# Editing a nanobody against a carbohydrate-binding module

The starting design is a nanobody (VHH) that sets its CDR1 and CDR2 loops against a carbohydrate-binding module family 13 protein from Hydnum rufescens UP504. All structures and effects described here come from a computed model and, though plausible, have not been checked by experiment.

Target (possibly one domain of the protein): MAPTSVFKNLQSQTVADLDTVSKKFVNGYPLSGHPNQQWILEHDHDDYYFIKNAGFGEYLSIEGDLNKPHDGTRVIGSAQKQSWKVTTDSSPTHRRIFYRNTQFVVDLDRGLAAPGTPIQLWTSGGTPNQAWIFESASI

Starting nanobody: EVQLVESGGGLVQAGGSLGLSCSASGLDIYRYLMGWYRQAPGKQREFVARIAVLGDTKYADTVKGRFTISRDNAKNTVYLQMNSLKPEDTAVYYCSSVRGEGEEYWGQGTLVTVSS

Predicted structure:
């Protein structure tokens, strides 16, 4: 059984949440304990992973053209896998999640804590709203 | 200046065990995909083992079940434990570190000789 994690944003302390209403968009939301906030890393190769939502069984992906990411591209759940490069920075517990081999990272819009804050791709800037702490989703 | 320094090589009897170390300076290994490669005389360098930043490992089929890669981020050191050694494992073993497409470092190598 692959371990599950919540992804807690360093700046907001909210977690990555696959929205239960849209069943599509990934947003920042307060920790609820529900499976739509729980993610499974399936190793692809090297530091690359497919990232599966435990609640919906869908994979972290992007909206629109998969080959034309840009600042503001929404992060979504999709049946189609995408490979994400998971790195660490100066703190060994802080993760940055890059789309494929690009410089776009999973970014919480302006680091806001408000429920429903968009999670998007943004050019990596080393900022706290682009850093995530992976915490075990143990009971 | 980045340096990767392998140690622990030597002569060992077939069926024996040997542990290699790779000490890094000038970089923090916890940020890197770390690996071991080997090159026998007259042959091309081949992949042996890799360990990802998050700890996931991959092994060449020829060593799977016999070799174990591990890392100690606090000591800035990567290890290769080699068990059930065969004469075919005789090679110079190289440590590697990789981050992104253009950041790659190699050690000088350590010789492992497995006698029959």
């Amino acid at each position: 059984m692959a371990p599950t994690s919540v992804f807690k944003n360093l700046q907001s302390q909210t977690v990555a949440d696959l929205d239960t209403v849209s069943k599509k968009f990934v947003n920042g939301y307060p920790l609820s304990g529900h499976p739509n906030q729980q993610w499974i890393l399936e190793h692809d190769h090297d530091d690359y992973y497919f990232i599966k939502n435990a609640g919906f069984g869908e994979y972290l992906s992007i909206e629109g053209d998969l080959n034309k990411p840009h600042d503001g591209t929404r992060v979504i759940g999709s049946a189609q896998k995408q490979s994400w490069k998971v790195t660490t920075d100066s703190s060994p517990t802080h993760r940055r999640i890059f789309y494929r081999n690009t410089q776009f990272v999973v970014d919480l819009d302006r680091g806001l804590a408000a429920p429903g804050t968009p999670i998007q791709l943004w050019t990596s800037g080393g900022t706290p709203n682009q850093a995530w702490i992976f915490e075990s989703a143990s009971i | 200046e980045v340096q990767l320094v392998e140690s622990g090589g030597g002569l060992v009897q077939a069926g024996g065990s040997l542990g290699l170390s790779c000490s890094a300076s000038g970089l923090d290994i916890y940020r890197y995909l770390m690996g071991w490669y080997r090159q026998a005389p007259g042959k091309q360098r081949e992949f042996v083992a890799r360990i990802a930043v998050l700890g996931d490992t991959k092994y060449a089929d020829t060593v799977k079940g016999r070799f174990t890669i591990s890392r100690d981020n606090a000591k800035n050191t990567v290890y290769l434990q080699m068990n059930s050694l065969k004469p075919e494992d005789t090679a110079v073993y190289y440590c590697s570190s990789v981050r992104g497409e253009g950041e790659e470092y190699w050690g000088q190598g350590t010789l492992v000789t497995v006698s029959s």

Residues are numbered sequentially along each chain, without an antibody numbering scheme. In CDR1, Y30 rests on target T88 and P92 and hydrogen-bonds to the backbone of target D89 and S90. R31 lies against target D89, and L33 against target D46.

In CDR2, R50 forms a salt bridge with target D46. A52 and V53 meet target D47, with V53 adding a backbone hydrogen bond to it and touching target T88. L54 sits on target Y49, V86 and R95, while D56 contacts target H43 and hydrogen-bonds to target Y49.

All edits are to the nanobody. Each mutant is made from and compared with the parent sequence, the best design up to that point.

## Y30F + R50K

With Y30F + R50K, predicted affinity increases. F30 lies against target S91 and P92 but, lacking a hydroxyl, gives up the hydrogen bonds to the target backbone. K50 keeps the salt bridge to target D46. These contacts do not readily explain the gain, and neither edit can be credited alone. This mutant becomes the parent sequence.

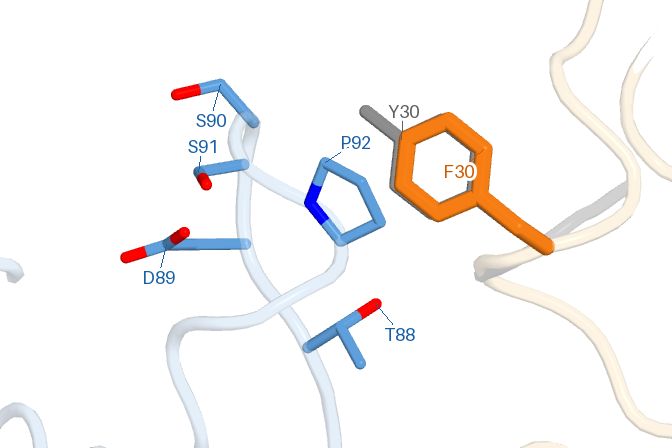
Y30F beside target T88 to P92, with the old side chain gray, the new one orange and target residues blue. Each close-up shows one of several predicted models, with close polar atoms joined by dashes; the text goes by what most predictions agree on, which may be fewer bonds.

## V53P + E101D

V53P + E101D is expected to reduce affinity greatly, and the model cannot place the mutant reliably. V53 makes a backbone hydrogen bond to target D47, whereas E101, in CDR3, only grazes target N101. Proline lacks an amide hydrogen and constrains the backbone, making it the likelier cause.

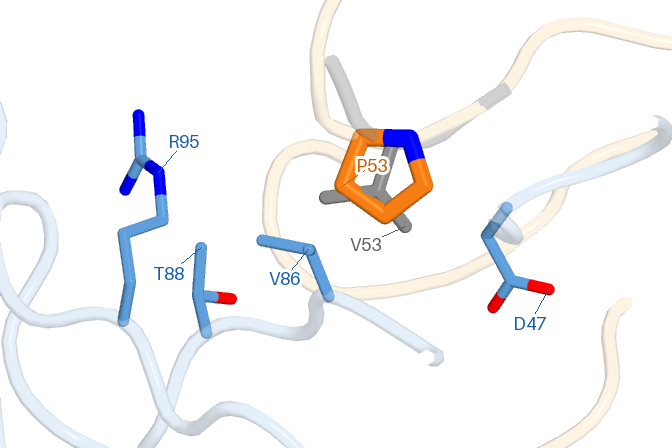
V53P with target D47, V86, T88 and R95.

## F30Y + K50N + K58E

Predicted affinity increases sharply with F30Y + K50N + K58E. The restored Y30 regains target T88 and the hydrogen bonds to the backbone of target D89 and S90. N50 replaces the salt bridge to target D46 with a neutral hydrogen bond, and V53 touches target T88 again.

In CDR2, K58 had no lasting contact, but E58 lies against target H43 and H45 and hydrogen-bonds to the backbone of target D46. These gains may outweigh repulsion from the nearby D46 carboxylate, although each edit's share is unknown. This mutant is the new parent sequence.

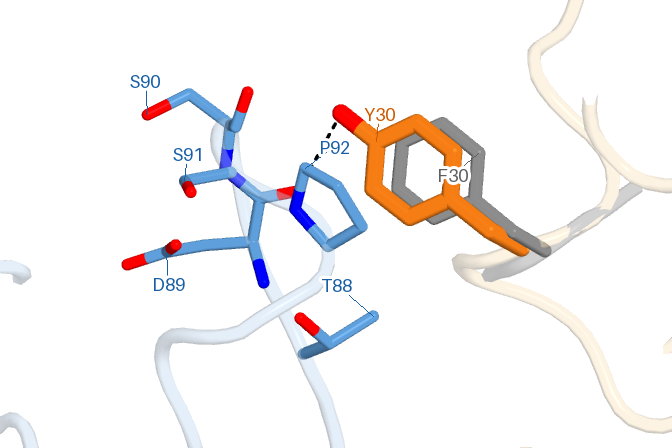
F30Y with target T88, D89, S90, S91 and P92.

## Y30N + R31W + D56F

A large loss of affinity is predicted for Y30N + R31W + D56F, which leaves the binding position uncertain. Asparagine probably cannot reach as far along the target loop as Y30. Tryptophan replaces an arginine that hydrogen-bonds to the backbone of target D89, and F56 has no polar group for target Y49.

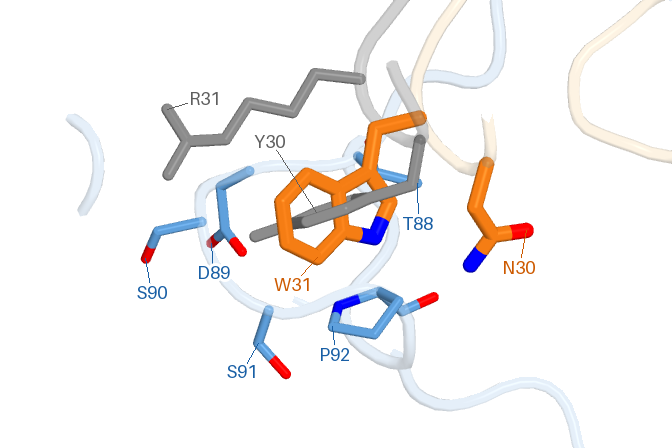
R31W and Y30N beside target T88 to P92.

## L33M + V53I

L33M + V53I is expected to reduce affinity. M33 touches target D46 as leucine did. I53 keeps the contact and backbone hydrogen bond with target D47 but loses target T88. The larger side chain may fit less well, though methionine could also contribute. The parent sequence stays.

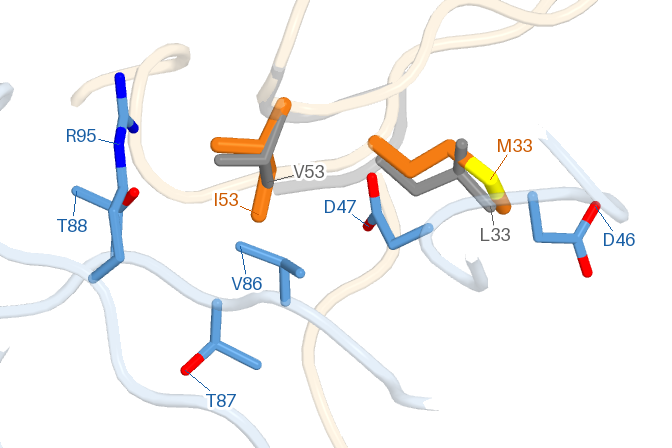
V53I and L33M with target D46, D47, V86, T87, T88 and R95.

## Y30L + L54I + D56S

For Y30L + L54I + D56S, predicted affinity decreases steeply, and no dependable binding arrangement emerges. L30 lacks tyrosine's ring and hydroxyl. Isoleucine branches closer to the backbone than L54, which may spoil the fit against target Y49, V86 and R95. Serine may be too short to replace D56 at target Y49.

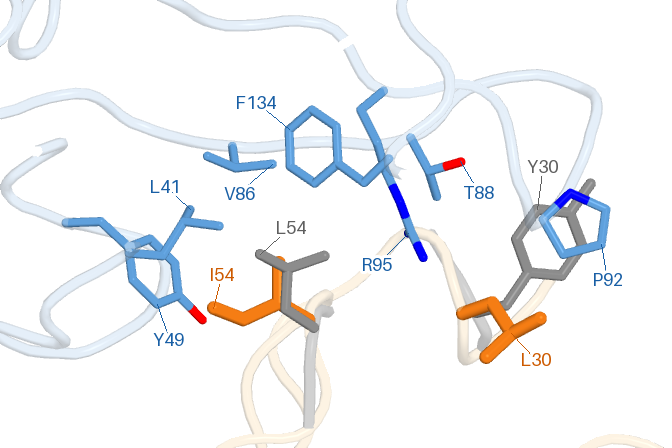
L54I and Y30L overlaid on the parent's pose, near target Y49, V86, T88, P92 and R95.

## Y30I + L33M + E58K

Y30I + L33M + E58K is expected to reduce affinity substantially. I30 touches only target P92 and loses the backbone hydrogen bonds, while K58 gives up target H43, H45 and D46. M33 still meets target D46, and R31 picks up target S90. The losses at positions 30 and 58 plausibly account for the decline.

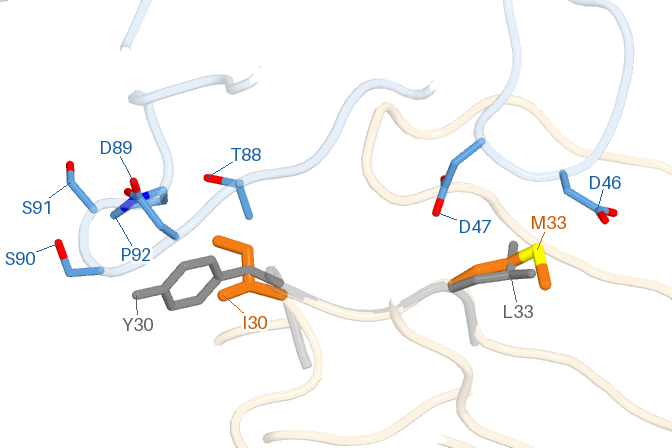
Y30I and L33M with target D46, D47 and T88 to P92.

## R31N + N50R + E58K

Predicted affinity falls far below that of the parent sequence with R31N + N50R + E58K, and the mutant's placement is unresolved. R50 and K58 simply return to the starting residues, giving up the N50 and E58 pairing at target D46. The shorter, neutral N31 may also lose arginine's hold on target T88 and the acidic D89.

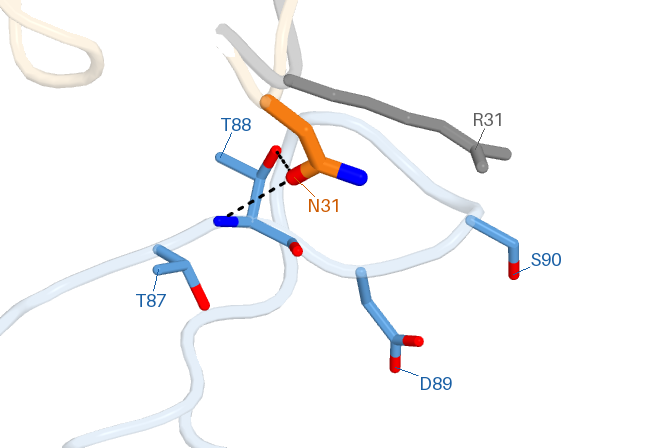
R31N with target T87, T88, D89 and S90.

## L33V + A52I + V53F

The model predicts a marked decrease in affinity for L33V + A52I + V53F and finds no convincing complex. Valine shortens the side chain that meets target D46. Isoleucine and phenylalanine add bulk where A52 and V53 already touch target D47, so crowding is a reasonable inference.

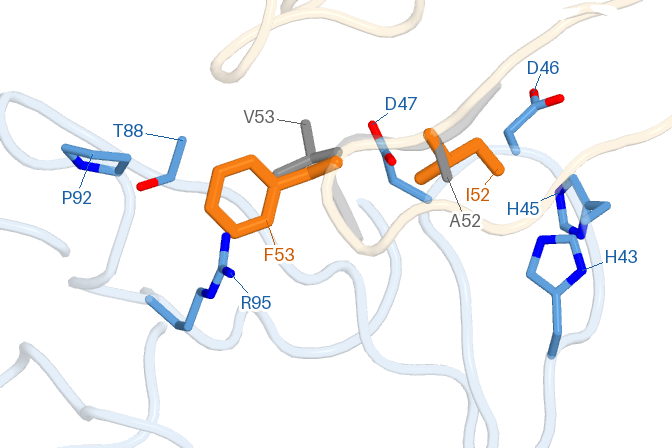
V53F and A52I overlaid on the parent's pose, near target D46, D47, T88 and R95.

## Y30F + D56S

Y30F + D56S is expected to reduce affinity strongly, with the docking left in doubt. It removes the hydroxyl facing the target's D89 and S90 backbone and the carboxylate facing target Y49. F30 appeared in an earlier improvement, so suspicion falls on D56S or on weakening both polar contacts together.

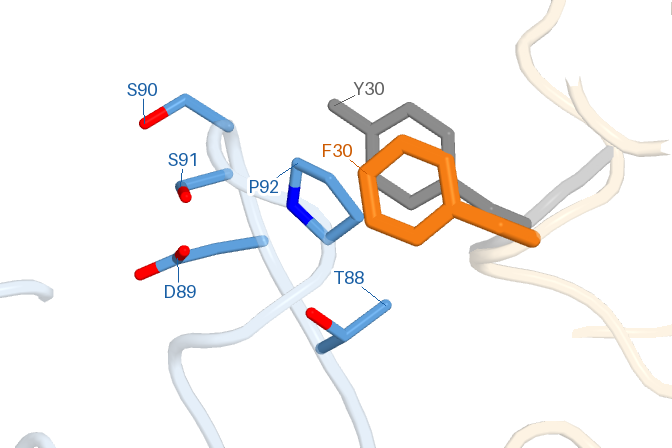
Y30F overlaid on the parent's pose, beside target T88 to P92.

## L54I + D56G

With L54I + D56G, predicted affinity decreases greatly and the pose becomes unreliable. Both edits concern target Y49: isoleucine reshapes the hydrophobic contact, and glycine removes the side chain that hydrogen-bonds to it. Since CDR1 is unchanged, this CDR2 patch appears important in its own right.

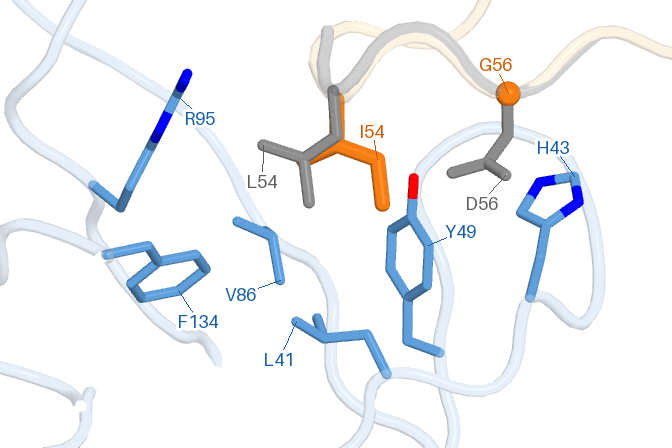
L54I and D56G overlaid on the parent's pose, near target H43, Y49, V86 and R95.

## R31D + L33W + D56R

A steep drop in affinity is expected from R31D + L33W + D56R, for which the model settles on no clear orientation. D31 would bring negative charge near target D89, and W33 may crowd target D46. R56 puts a long cation where a short anion met target H43 and Y49.

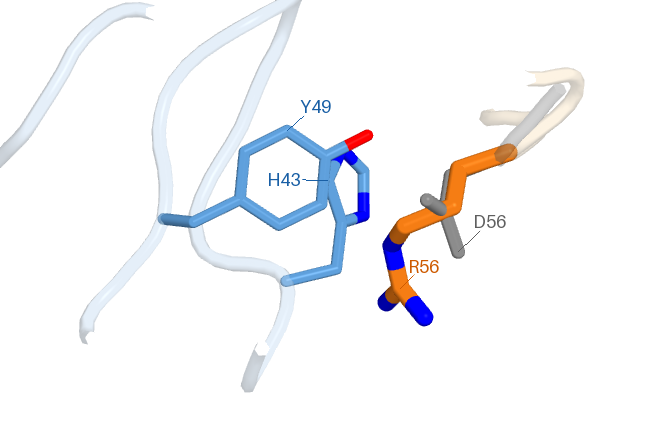
D56R overlaid on the parent's pose, with target H43 and Y49.

## Y30F + L33F + A52V

Y30F + L33F + A52V lowers predicted affinity by a wide margin and yields no trustworthy pose. Besides removing the Y30 hydroxyl, it enlarges the residues facing target D46 and D47. Extra hydrophobic bulk probably suits this acidic loop poorly.

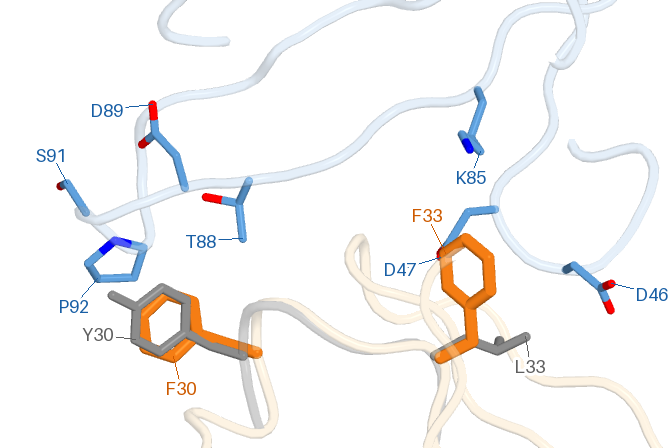
L33F and Y30F overlaid on the parent's pose, near target D46, D47, T88, D89 and P92.

## A52L + E58K + E104R

Predicted affinity decreases heavily for A52L + E58K + E104R, and how it would sit is unclear. Leucine may crowd target D47, and lysine removes the glutamate that meets target H43 and H45. E104, in CDR3, has no persistent target contact, so the role of its charge reversal is unexplained.

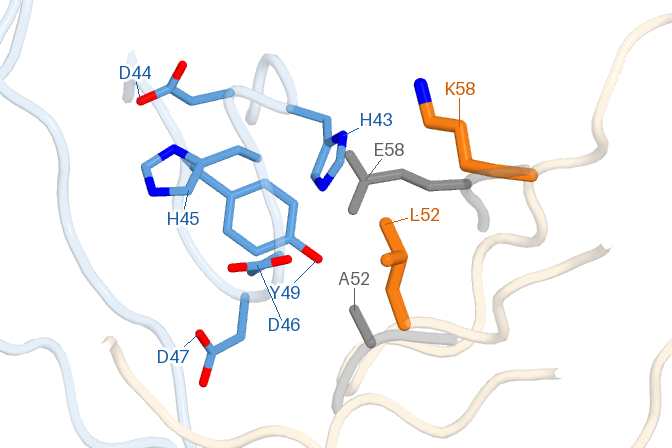
E58K and A52L with target H43 to D47 and Y49.

## L33Q + A52V

L33Q + A52V is expected to reduce affinity considerably. Q33 keeps target D46 and gains a hydrogen bond to target D47. However, V52 touches target D46 instead of D47, and the unedited N50 loses its hydrogen bond to target D46. A new polar contact apparently fails to pay for disturbing its neighbours.

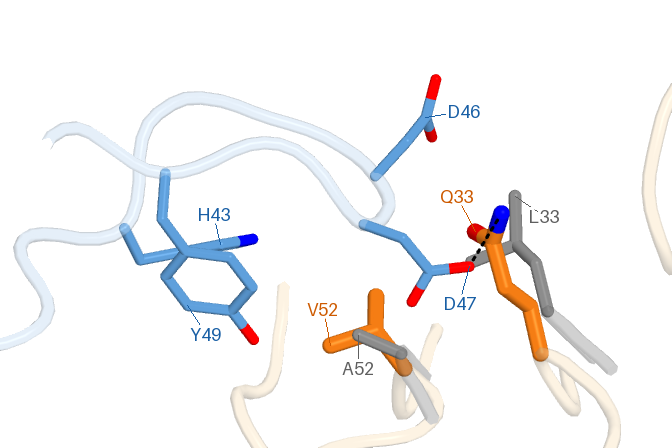
A52V and L33Q with target H43, D46, D47 and Y49.

## Y30E + L54K

A large decrease in predicted affinity follows Y30E + L54K, with no credible placement on the target. Glutamate replaces the ring lying on target P92 and brings like charge toward target D89. Lysine puts a cation against target V86 and R95, where neutral leucine probably fits better.

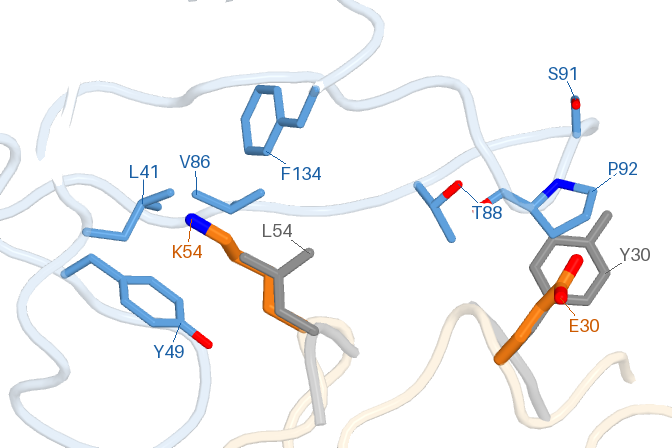
Y30E and L54K overlaid on the parent's pose, near target Y49, V86, T88, S91 and P92.

## What this target wants from a binder

The best design is the F30Y + K50N + K58E mutant. Because position 30 returns to tyrosine, it differs from the start only by R50N + K58E. Its predicted affinity is much higher than the starting design's, with moderate confidence in the modelled interface.

Final nanobody: EVQLVESGGGLVQAGGSLGLSCSASGLDIYRYLMGWYRQAPGKQREFVANIAVLGDTEYADTVKGRFTISRDNAKNTVYLQMNSLKPEDTAVYYCSSVRGEGEEYWGQGTLVTVSS

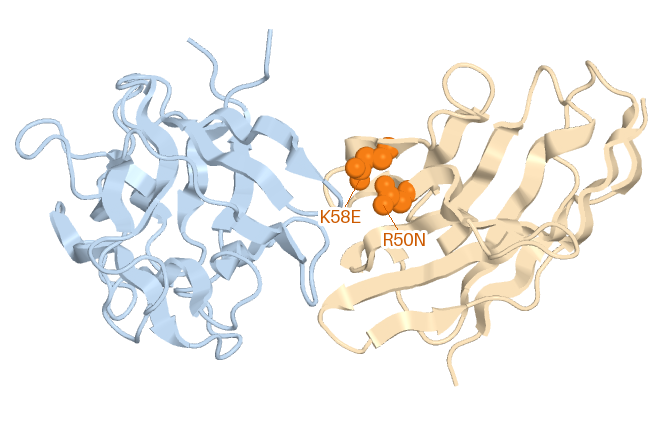
The final complex, with the target pale blue, the nanobody pale orange and side chains that differ from the start as orange spheres.

Every mutant combines edits, so preferences at single positions remain inferences. At the target's T88 to P92 stretch, the predictions favor Y30, which offers both a ring and hydrogen bonding, alongside the long, positive R31. Phenylalanine at 30 is tolerated in one setting.

Around target D46 and D47, they favor a close fit: leucine at 33, a neutral hydrogen-bonding asparagine at 50, and small A52 and V53. On the adjoining target strands, they favor hydrophobic L54 against Y49, V86 and R95, and carboxylates at 56 and 58 against H43, H45 and Y49. An acidic target loop therefore need not call for a more positive binder.

The predictions argue against added bulk at 33, 52 and 53, proline at 53, nonaromatic residues at 30, and replacing R31, L54 or either carboxylate at 56 and 58.